# Editing a nanobody against an HD domain-containing protein

Our target is an HD domain-containing protein from the PVC group.

Here is its sequence: MSIRNSISDSMKAYFGTDLRRINHALKVLEYSEEILKKEKADRDIVIAAAILHDIGIPNAEKKYNSASGKYQEIEGPPVARRIMDQLEIQSKVSDHVCRIIANHHSGKNIDTPEFRIIWDADLLVNIPEEMDLSDKNSIKAFVDNVFRTKTGKNIARNSFN

And here is the starting nanobody, numbered sequentially like the target: QVQLVESGGGVVQPGRSLRLSCAASGSIGIVNEKGWYRQAPGKQRELVASISGSDGTANYADSVKGRFTISRDNSKNTMYLQMNSLKPEDTAVYYCYAEYYAEVDPPDDDGYDYWGQGTQVTVSS

The two are predicted to dock like this:
């Protein structure tokens, strides 16, 4: 079974009936794979991080009644590590994935090609949910200033312009 | 910077309803979480309701479940708190908040919480 399918199955089992979070993770994965076609990065790290980046939300909500980025960054890495260890994922991959998850909202203590892909992929999913798509100037300013890959910017321009 | 402005507070009798609004203006960005806190005199601020930015999941304090509903209208950059079956215990200043994680021209530091000035809700006994 591929790392993509194994980690996806574990993520689905962890979220259970929370289809919105499962679908969000899978959309981020699809964008990440699209960006990977044109950006040099470790495919296994990107795939695992895309699937697992929100895995801290259930514990954050349980412990703090909040999905604040601070709590997600605290709660996510231990859950992700447990899943990846059970799947016998190499420590080089799991260490980097945990670093991505620990910084996926703050975005300041990591600047690897893999992190940049996850950052842009997550934004591509969030733009139609959080921004007014009729306000083209605001979307253009956001894409131009916040995205971290050339490929991610191009996808956003083609999708939301 | 983002500015949050609450409206819709007031004085109502027990059992009645109010709808609070929170309009956001200023910076362009993606919200991680937004919602409402309240603070009664002499007490700590407590979470009332929140909504996740990415998937829209709502969370409620046990004391308001079934009576309050949080919602949002992203085309107006506004969120709402519908408060039904109000009780004297709901009397407080209500504050909206938003945590942004990706913004054009963010503050220098980590993810940033923005808070409104507060709107008073008084439920007369």
């Amino acid at each position: 079974m591929s790392i993509r399918n194994s980690i996806s199955d574990s993520m689905k089992a962890y979220f259970g009936t929370d289809l919105r979070r499962i679908n969000h993770a899978l959309k981020v994965l699809e964008y990440s794979e699209e960006i990977l076609k044109k950006e040099k990065a470790d495919r296994d790290i990107v795939i695992a991080a895309a699937i697992l980046h929100d895995i801290g939300i259930p514990n954050a909500e349980k412990k703090y009644n909040s999905a604040s980025g601070k709590y997600q960054e605290i709660e996510g890495p231990p859950v992700a590590r447990r899943i990846m260890d059970q799947l016998e994922i190499q420590s080089k991959v799991s260490d980097h994935v945990c670093r991505i998850i620990a910084n996926h909202h703050s975005g300041k203590n990591i600047d690897t090609p893999e992190f940049r892909i996850i950052w842009d992929a997550d934004l591509l999913v969030n733009i139609p949910e959080e921004m007014d798509l009729s306000d083209k100037n605001s979307i253009k300013a956001f894409v131009d200033n916040v995205f971290r890959t050339k490929t991610g910017k191009n996808i956003a321009r083609n999708s939301f312009n | 910077q983002v500015q949050l402005v609450e409206s819709g507070g007031g004085v109502v009798q027990p059992g009645r309803s109010l709808r609070l609004s929170c309009a956001a203006s200023g910076s362009i960005g993606i919200v991680n979480e937004k919602g409402w806190y309240r603070q009664a005199p002499g007490k700590q601020r407590e979470l009332v309701a929140s909504i996740s930015g990415s998937d829209g999941t709502a969370n409620y304090a046990d004391s308001v479940k079934g009576r309050f509903t949080i919602s949002r209208d992203n085309s107006k950059n506004t969120m709402y708190l519908q408060m039904n079956s109000l009780k004297p215990e709901d009397t407080a200043v209500y504050y909206c908040y938003a945590e942004y994680y990706a913004e054009v021209d963010p503050p220098d530091d980590d993810g940033y919480d923005y808070w409104g000035q507060g709107t008073q809700v008084t439920v007369s006994s």

Every structure and outcome you are about to meet is computed, and none has been measured.

## 1. Tyrosine 112 to arginine

We begin in the binder's CDR3 with tyrosine 112 to arginine, and this candidate is superior by the score. Tyr112 has no lasting contact with the target, while Arg112 just reaches the target's His105 and Ser106. A long polar side chain may suit that edge, though such faint contacts explain little. This becomes the parent, the design we edit and compare against.

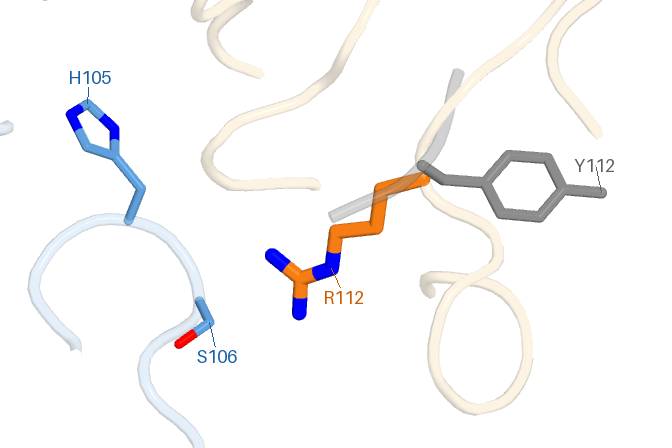
Tyrosine 112 (gray, old) to arginine (orange, new), with the target's His105 and Ser106 in blue. These views use one predicted model apiece and draw its polar contacts as dashes; the text follows the consensus of the predictions, so the two can differ.

## 2. Isoleucine 30 to leucine

Next comes isoleucine 30 to leucine in CDR1, which proves superior to the parent by the score. Both side chains rest against the target's Asn126, Glu130, Met131 and Phe142, but leucine trades the target's Ile127 for Leu123. Moving the branch outward probably fits this partly hydrophobic patch better. Elsewhere, the binder's Asn32 and Arg72 gain contacts, while its Tyr101 loses a hydrogen bond to the target's Asp122. We carry Leu30 forward with Arg112.

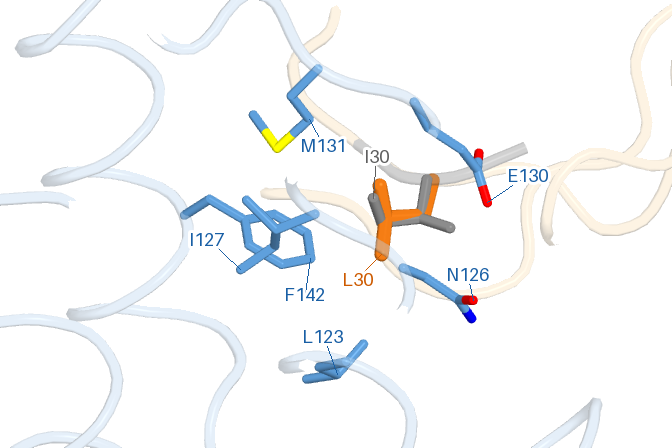
Isoleucine 30 to leucine among the target's Leu123, Ile127, Met131 and Phe142.

## 3. Tyrosine 101 to tryptophan

Changing tyrosine 101 to tryptophan in CDR3 leaves the score about level. Either ring lies against the target's His105, Trp119 and Leu123. Tryptophan gives up the hydroxyl's hydrogen bond to the target's Asn126 and adds contact with Asp122 on the same helix, plausibly an even exchange. The parent stays.

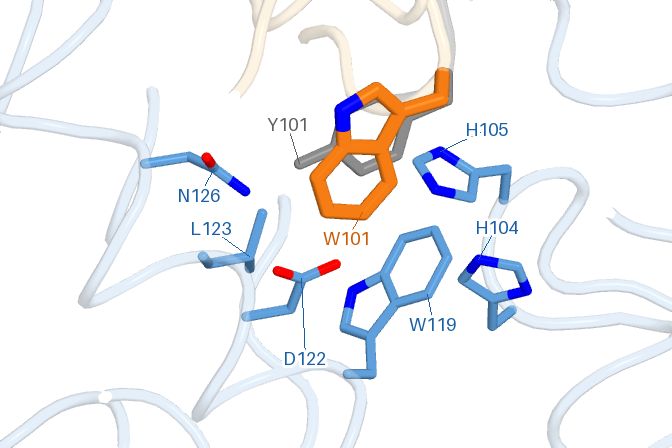
Tyrosine 101 to tryptophan beside the target's His105, Trp119, Asp122 and Asn126.

## 4. Tyrosine 101 to alanine

Now take tyrosine 101 to alanine. By the score, this candidate is inferior. Alanine only grazes the target's His105 and Trp119, and no longer reaches its Leu123 or Asn126. Together with the tryptophan result, this suggests that a broad ring matters more here than the hydroxyl. We keep the parent.

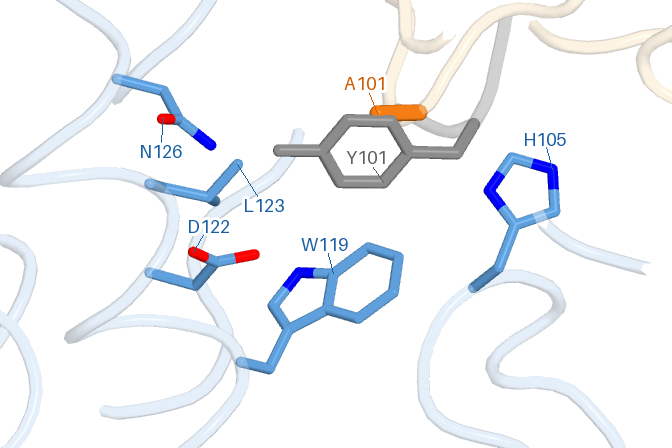
Tyrosine 101 to alanine, facing the target's His105, Trp119 and Leu123.

## 5. Positions 29, 31 and 33

This candidate combines glycine 29 to valine, valine 31 to lysine and glutamate 33 to leucine, all in CDR1, and is far inferior by the score. It cannot be placed reliably on the target, so we have only the old contacts to read. Gly29 skims the target's Phe142, the Val31 backbone hydrogen-bonds to the target's Glu130, and Glu33 bonds to the target's Ser66 and Ala67 backbone. Leucine's side chain cannot make such bonds, but any of these edits could be responsible. We drop them all.

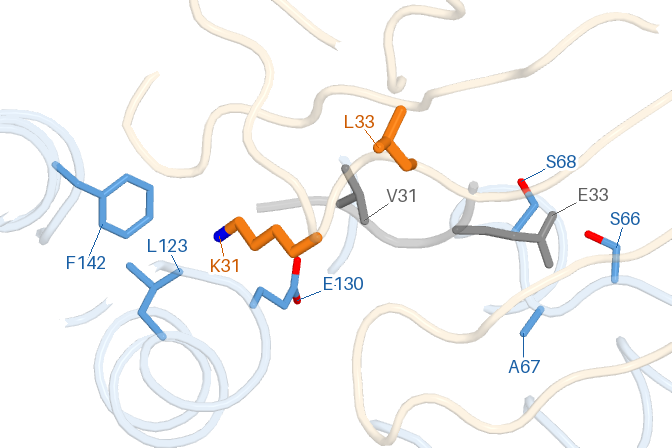
Glutamate 33 to leucine and valine 31 to lysine, overlaid on the parent's pose near the target's Ser66, Ala67 and Glu130.

## 6. Glutamate 103 to aspartate

Shortening glutamate 103 to aspartate in CDR3 gives a candidate inferior by the score. Glutamate brushes the target's Val146, and aspartate brushes that residue and Phe142, which hardly explains the result. Farther off, the binder's Asn32, Arg72 and Asn74 lose contacts, perhaps through a shift in the pose. The edit is set aside.

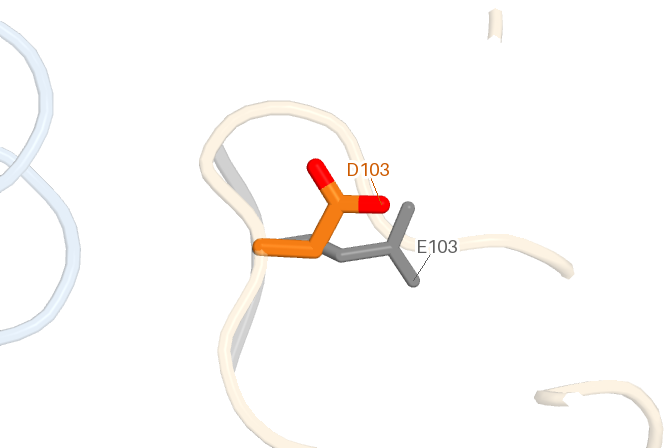
Glutamate 103 to aspartate, with no target residue near enough to draw.

## 7. Positions 54, 59 and 104

Here serine 54 to threonine and asparagine 59 to arginine in CDR2 join valine 104 to isoleucine in CDR3, and the candidate roughly ties with the parent. Thr54 settles against the target's Asn126, while Ile104 keeps the target's Phe142 and Asn145 and adds Ala141. Arg59 replaces a hydrogen bond to the target's Glu61 with a salt bridge, but also approaches the target's positive Arg21. Gains and repulsion may cancel, and the parent stands.

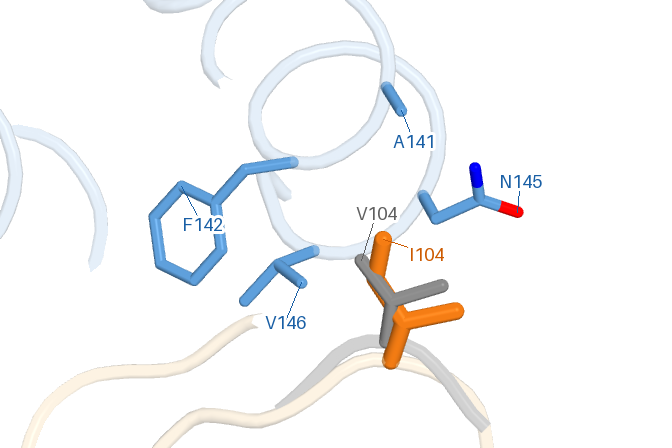
Valine 104 to isoleucine against the target's Ala141, Phe142 and Asn145.

## 8. Threonine 57 to arginine

What about threonine 57 to arginine, in CDR2? The score is essentially unchanged. Threonine touches and hydrogen-bonds to the target's Arg21. Arginine instead forms a salt bridge with the target's Asp18, while bringing its own positive charge close to that same Arg21. The new attraction seems only to cover its cost, so Thr57 stays.

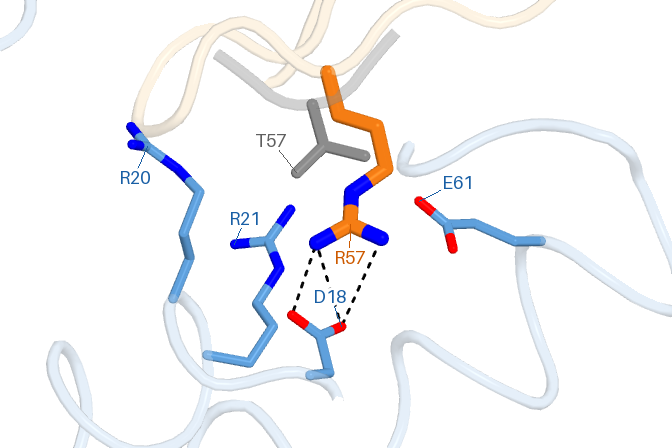
Threonine 57 to arginine near the target's Asp18 and Arg21.

## 9. Glycine 29 to tryptophan

With glycine 29 to tryptophan in CDR1, the candidate is far inferior by the score. Glycine lies just within reach of the target's Phe142, yet the large ring finds no stable partner. The binder's Leu30 also loses the target's Leu123, and its Ala102 loses the target's Trp119. The loop may need glycine's small size or backbone freedom, and we retain it.

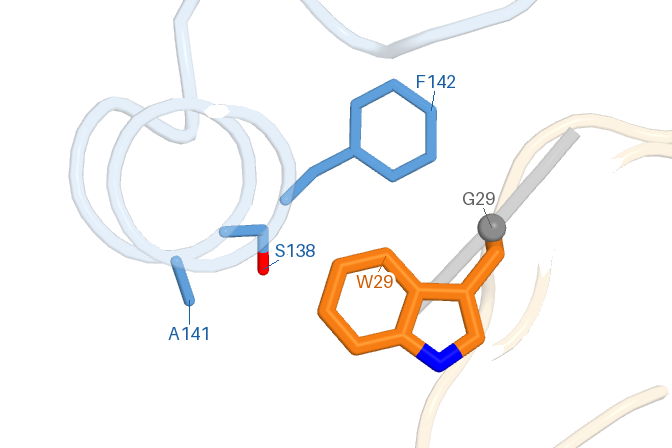
Glycine 29 to tryptophan, with the target's Ser138, Ala141 and Phe142.

## 10. Positions 53, 57 and 102

Now we combine glycine 53 to serine and threonine 57 to arginine in CDR2 with alanine 102 to valine in CDR3. The result is inferior by a wide margin on the score. Locally you see new contacts: Ser53 presses on the target's Glu130, Arg57 pairs with its Asp18, and Val102 adds its Val146 to Trp119 and Phe142. But the binder's Leu30, Asn32 and Glu33 all lose contacts. Since Arg57 alone is neutral, extra bulk at 53 or 102 may be displacing CDR1. Nothing is kept.

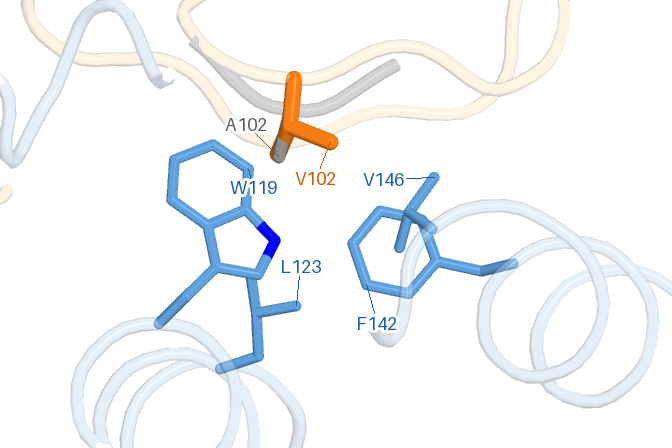
Alanine 102 to valine amid the target's Trp119, Phe142 and Val146.

## 11. Positions 52, 100 and 110

Serine 52 to arginine in CDR2, with tyrosine 100 to arginine and aspartate 110 to glutamate in CDR3, is greatly inferior by the score. Where serine only skims the target's Arg21, arginine crowds that like charge, despite reaching the target's Ile57 and Ala67 and pairing with its Glu61. Glu110 loses aspartate's salt bridge to the target's Lys108, and position 100 has no consistent contact either way. Both the repulsion and the lost bridge could contribute. We stay with the parent.

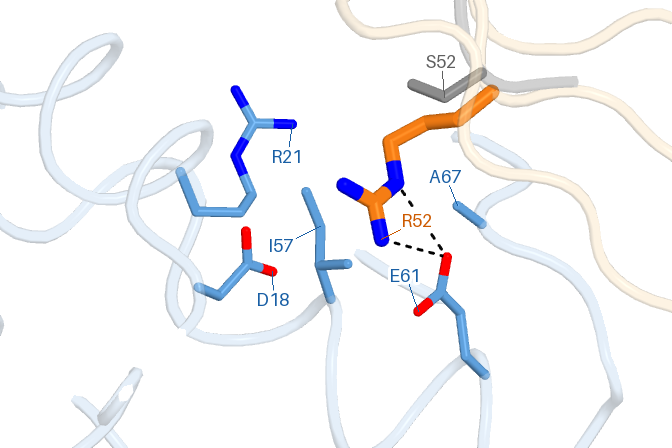
Serine 52 to arginine beside the target's Arg21, Ile57, Glu61 and Ala67.

## 12. Positions 31, 32 and 113

Consider valine 31 to serine and asparagine 32 to tyrosine in CDR1, plus aspartate 113 to isoleucine in CDR3. This candidate is far inferior by the score, and no trustworthy complex emerges. In the parent, Val31 bonds through its backbone to the target's Glu130, Asn32 sits against the target's Gly69 and hydrogen-bonds to its His105, and Asp113 has no regular partner. Tyrosine might be too large for asparagine's place, but we cannot separate the edits, and all are discarded.

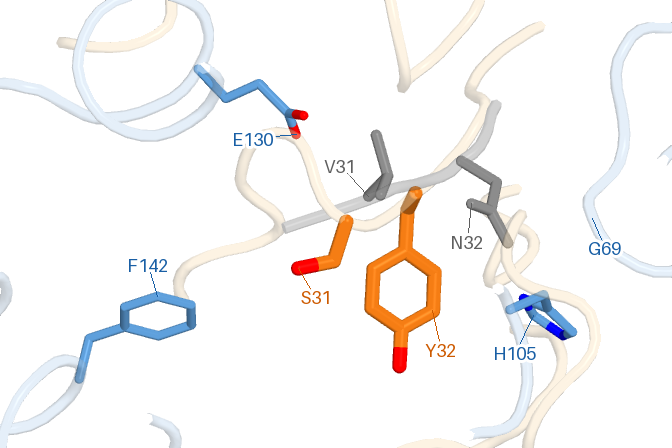
Asparagine 32 to tyrosine and valine 31 to serine, overlaid on the parent's pose with the target's Gly69, His105 and Glu130.

## 13. Leucine 30 to phenylalanine

Back in CDR1, leucine 30 to phenylalanine comes out far inferior by the score. The ring keeps all of leucine's partners and adds the target's Ile127. However, the binder's Val31 loses its backbone bond to the target's Glu130, and its Asn59 lets go of the target's Glu61. Fitting the larger ring probably pushes other parts out of position. Leu30 remains.

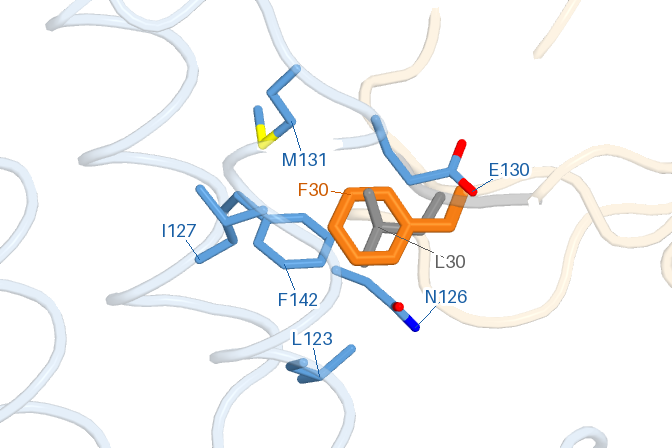
Leucine 30 to phenylalanine among the target's Leu123, Ile127, Glu130 and Phe142.

## 14. Valine 104 to tyrosine

Editing valine 104 to tyrosine in CDR3 makes the candidate inferior by the score. Valine leans on the target's Phe142 and Asn145, whereas tyrosine exchanges Phe142 for Ala141. The binder's Asp110 also loses its salt bridge. A compact aliphatic group seems better placed to meet the target's ring, so we hold on to valine.

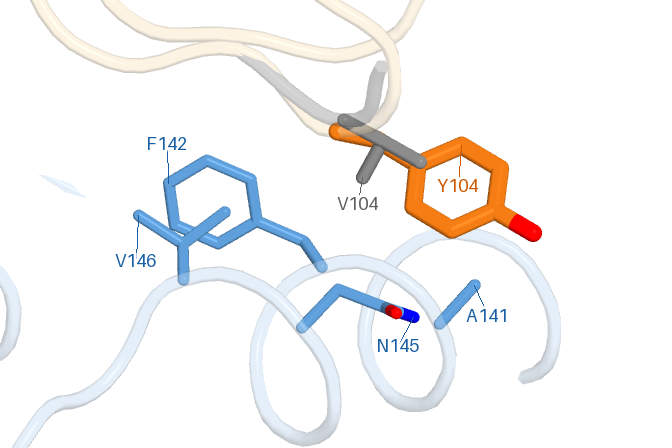
Valine 104 to tyrosine alongside the target's Ala141, Phe142 and Asn145.

## 15. Threonine 57 to serine

Threonine 57 to serine in CDR2 scores on a par with the parent. Serine preserves the hydrogen bond to the target's Arg21 but gives up the packing against it. With arginine also tolerated, this position appears to contribute little. The parent is unchanged.

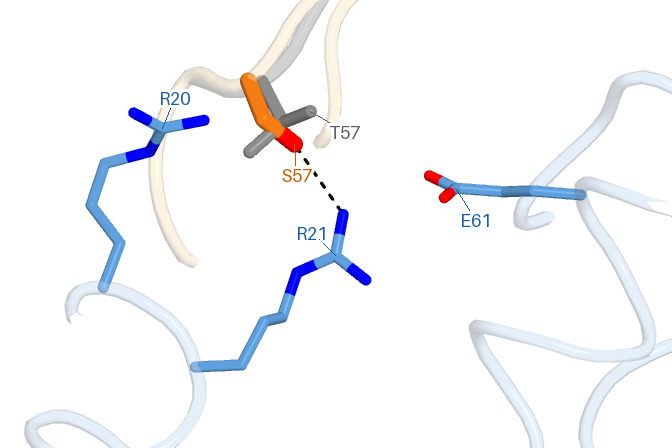
Threonine 57 to serine near the target's Arg20, Arg21 and Glu61.

## 16. Valine 31 to aspartate

On its own, valine 31 to aspartate in CDR1 is far inferior by the score. The parent's backbone here hydrogen-bonds to the target's Glu130, while the candidate has no dependable placement. Repulsion from that glutamate is possible. But the candidates carrying lysine or serine here, alongside other edits, fare similarly, so valine may instead be supporting the loop's shape. We keep it.

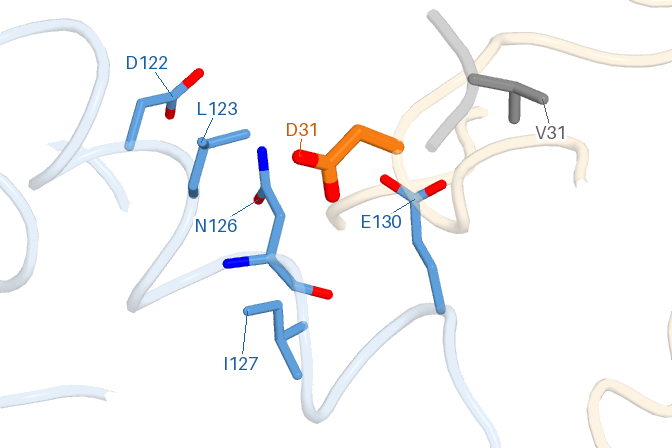
Valine 31 to aspartate, overlaid on the parent's pose by the target's Asp122, Asn126 and Glu130.

## 17. Positions 28, 101 and 103

This candidate joins isoleucine 28 to threonine in CDR1 with tyrosine 101 to tryptophan and glutamate 103 to leucine in CDR3, and it is superior by the score. Thr28 keeps the target's Phe142 and swaps its Ser138 for Met131. Trp101 again trades the bond to the target's Asn126 for contact with Asp122. Leu103 only brushes the target's Phe142 and Val146, though removing a charge beside them may help. The binder's Asn59, meanwhile, loses the target's Glu61. Tryptophan alone is neutral, so the gain presumably involves the other edits or the combination. All three are carried forward.

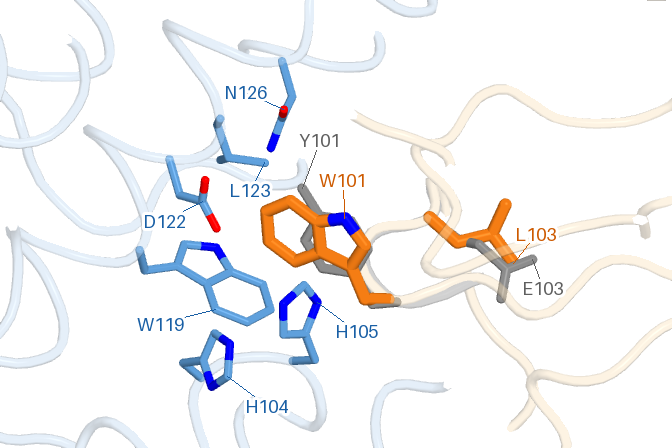
Tyrosine 101 to tryptophan and glutamate 103 to leucine, with the target's His105, Trp119, Asp122 and Leu123.

## What this target wants

That last candidate is our best overall, far superior to the start by the score and with a confidently predicted interface. It carries Thr28, Leu30, Trp101, Leu103 and Arg112.

Here is its sequence: QVQLVESGGGVVQPGRSLRLSCAASGSTGLVNEKGWYRQAPGKQRELVASISGSDGTANYADSVKGRFTISRDNSKNTMYLQMNSLKPEDTAVYYCYAEYWALVDPPDDDGRDYWGQGTQVTVSS

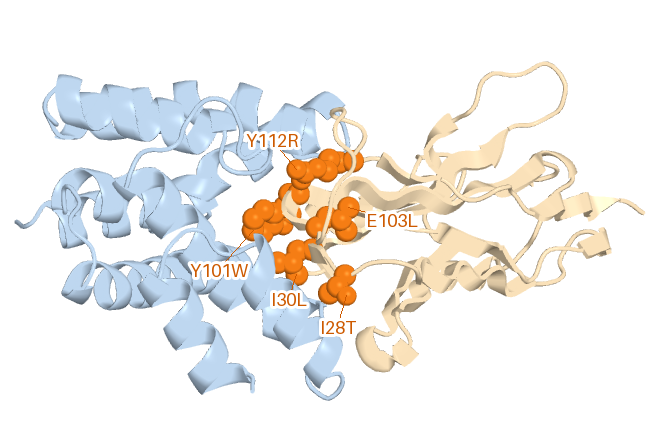
The final complex, with the target pale blue, the binder pale orange and side chains that differ from the start as orange spheres.

So what should you take away? The predictions favor well-sized hydrophobic side chains over the target's Trp119, Leu123, Met131 and Phe142. On the binder, that means leucine at 30, an aromatic ring at 101 and a compact aliphatic residue at 104, with alanine the safer choice at 102.

Around that core, the favored models keep a set of polar contacts. The binder's Val31 backbone meets the target's Glu130, and its Asn32 meets the target's His105. The binder's Glu33 and Glu99 hydrogen-bond to the target loop from Ser66 to Gly69, while its Asp55 and Asp110 pair with the target's Arg21 and Lys108, respectively.

Binder position 57 looks forgiving. The predictions disfavor large rings at 29, 30 and 104, removing the ring at 101, and aspartate at 31 or 103. Above all, they caution against adding contacts at one position at the expense of those CDR1 already makes.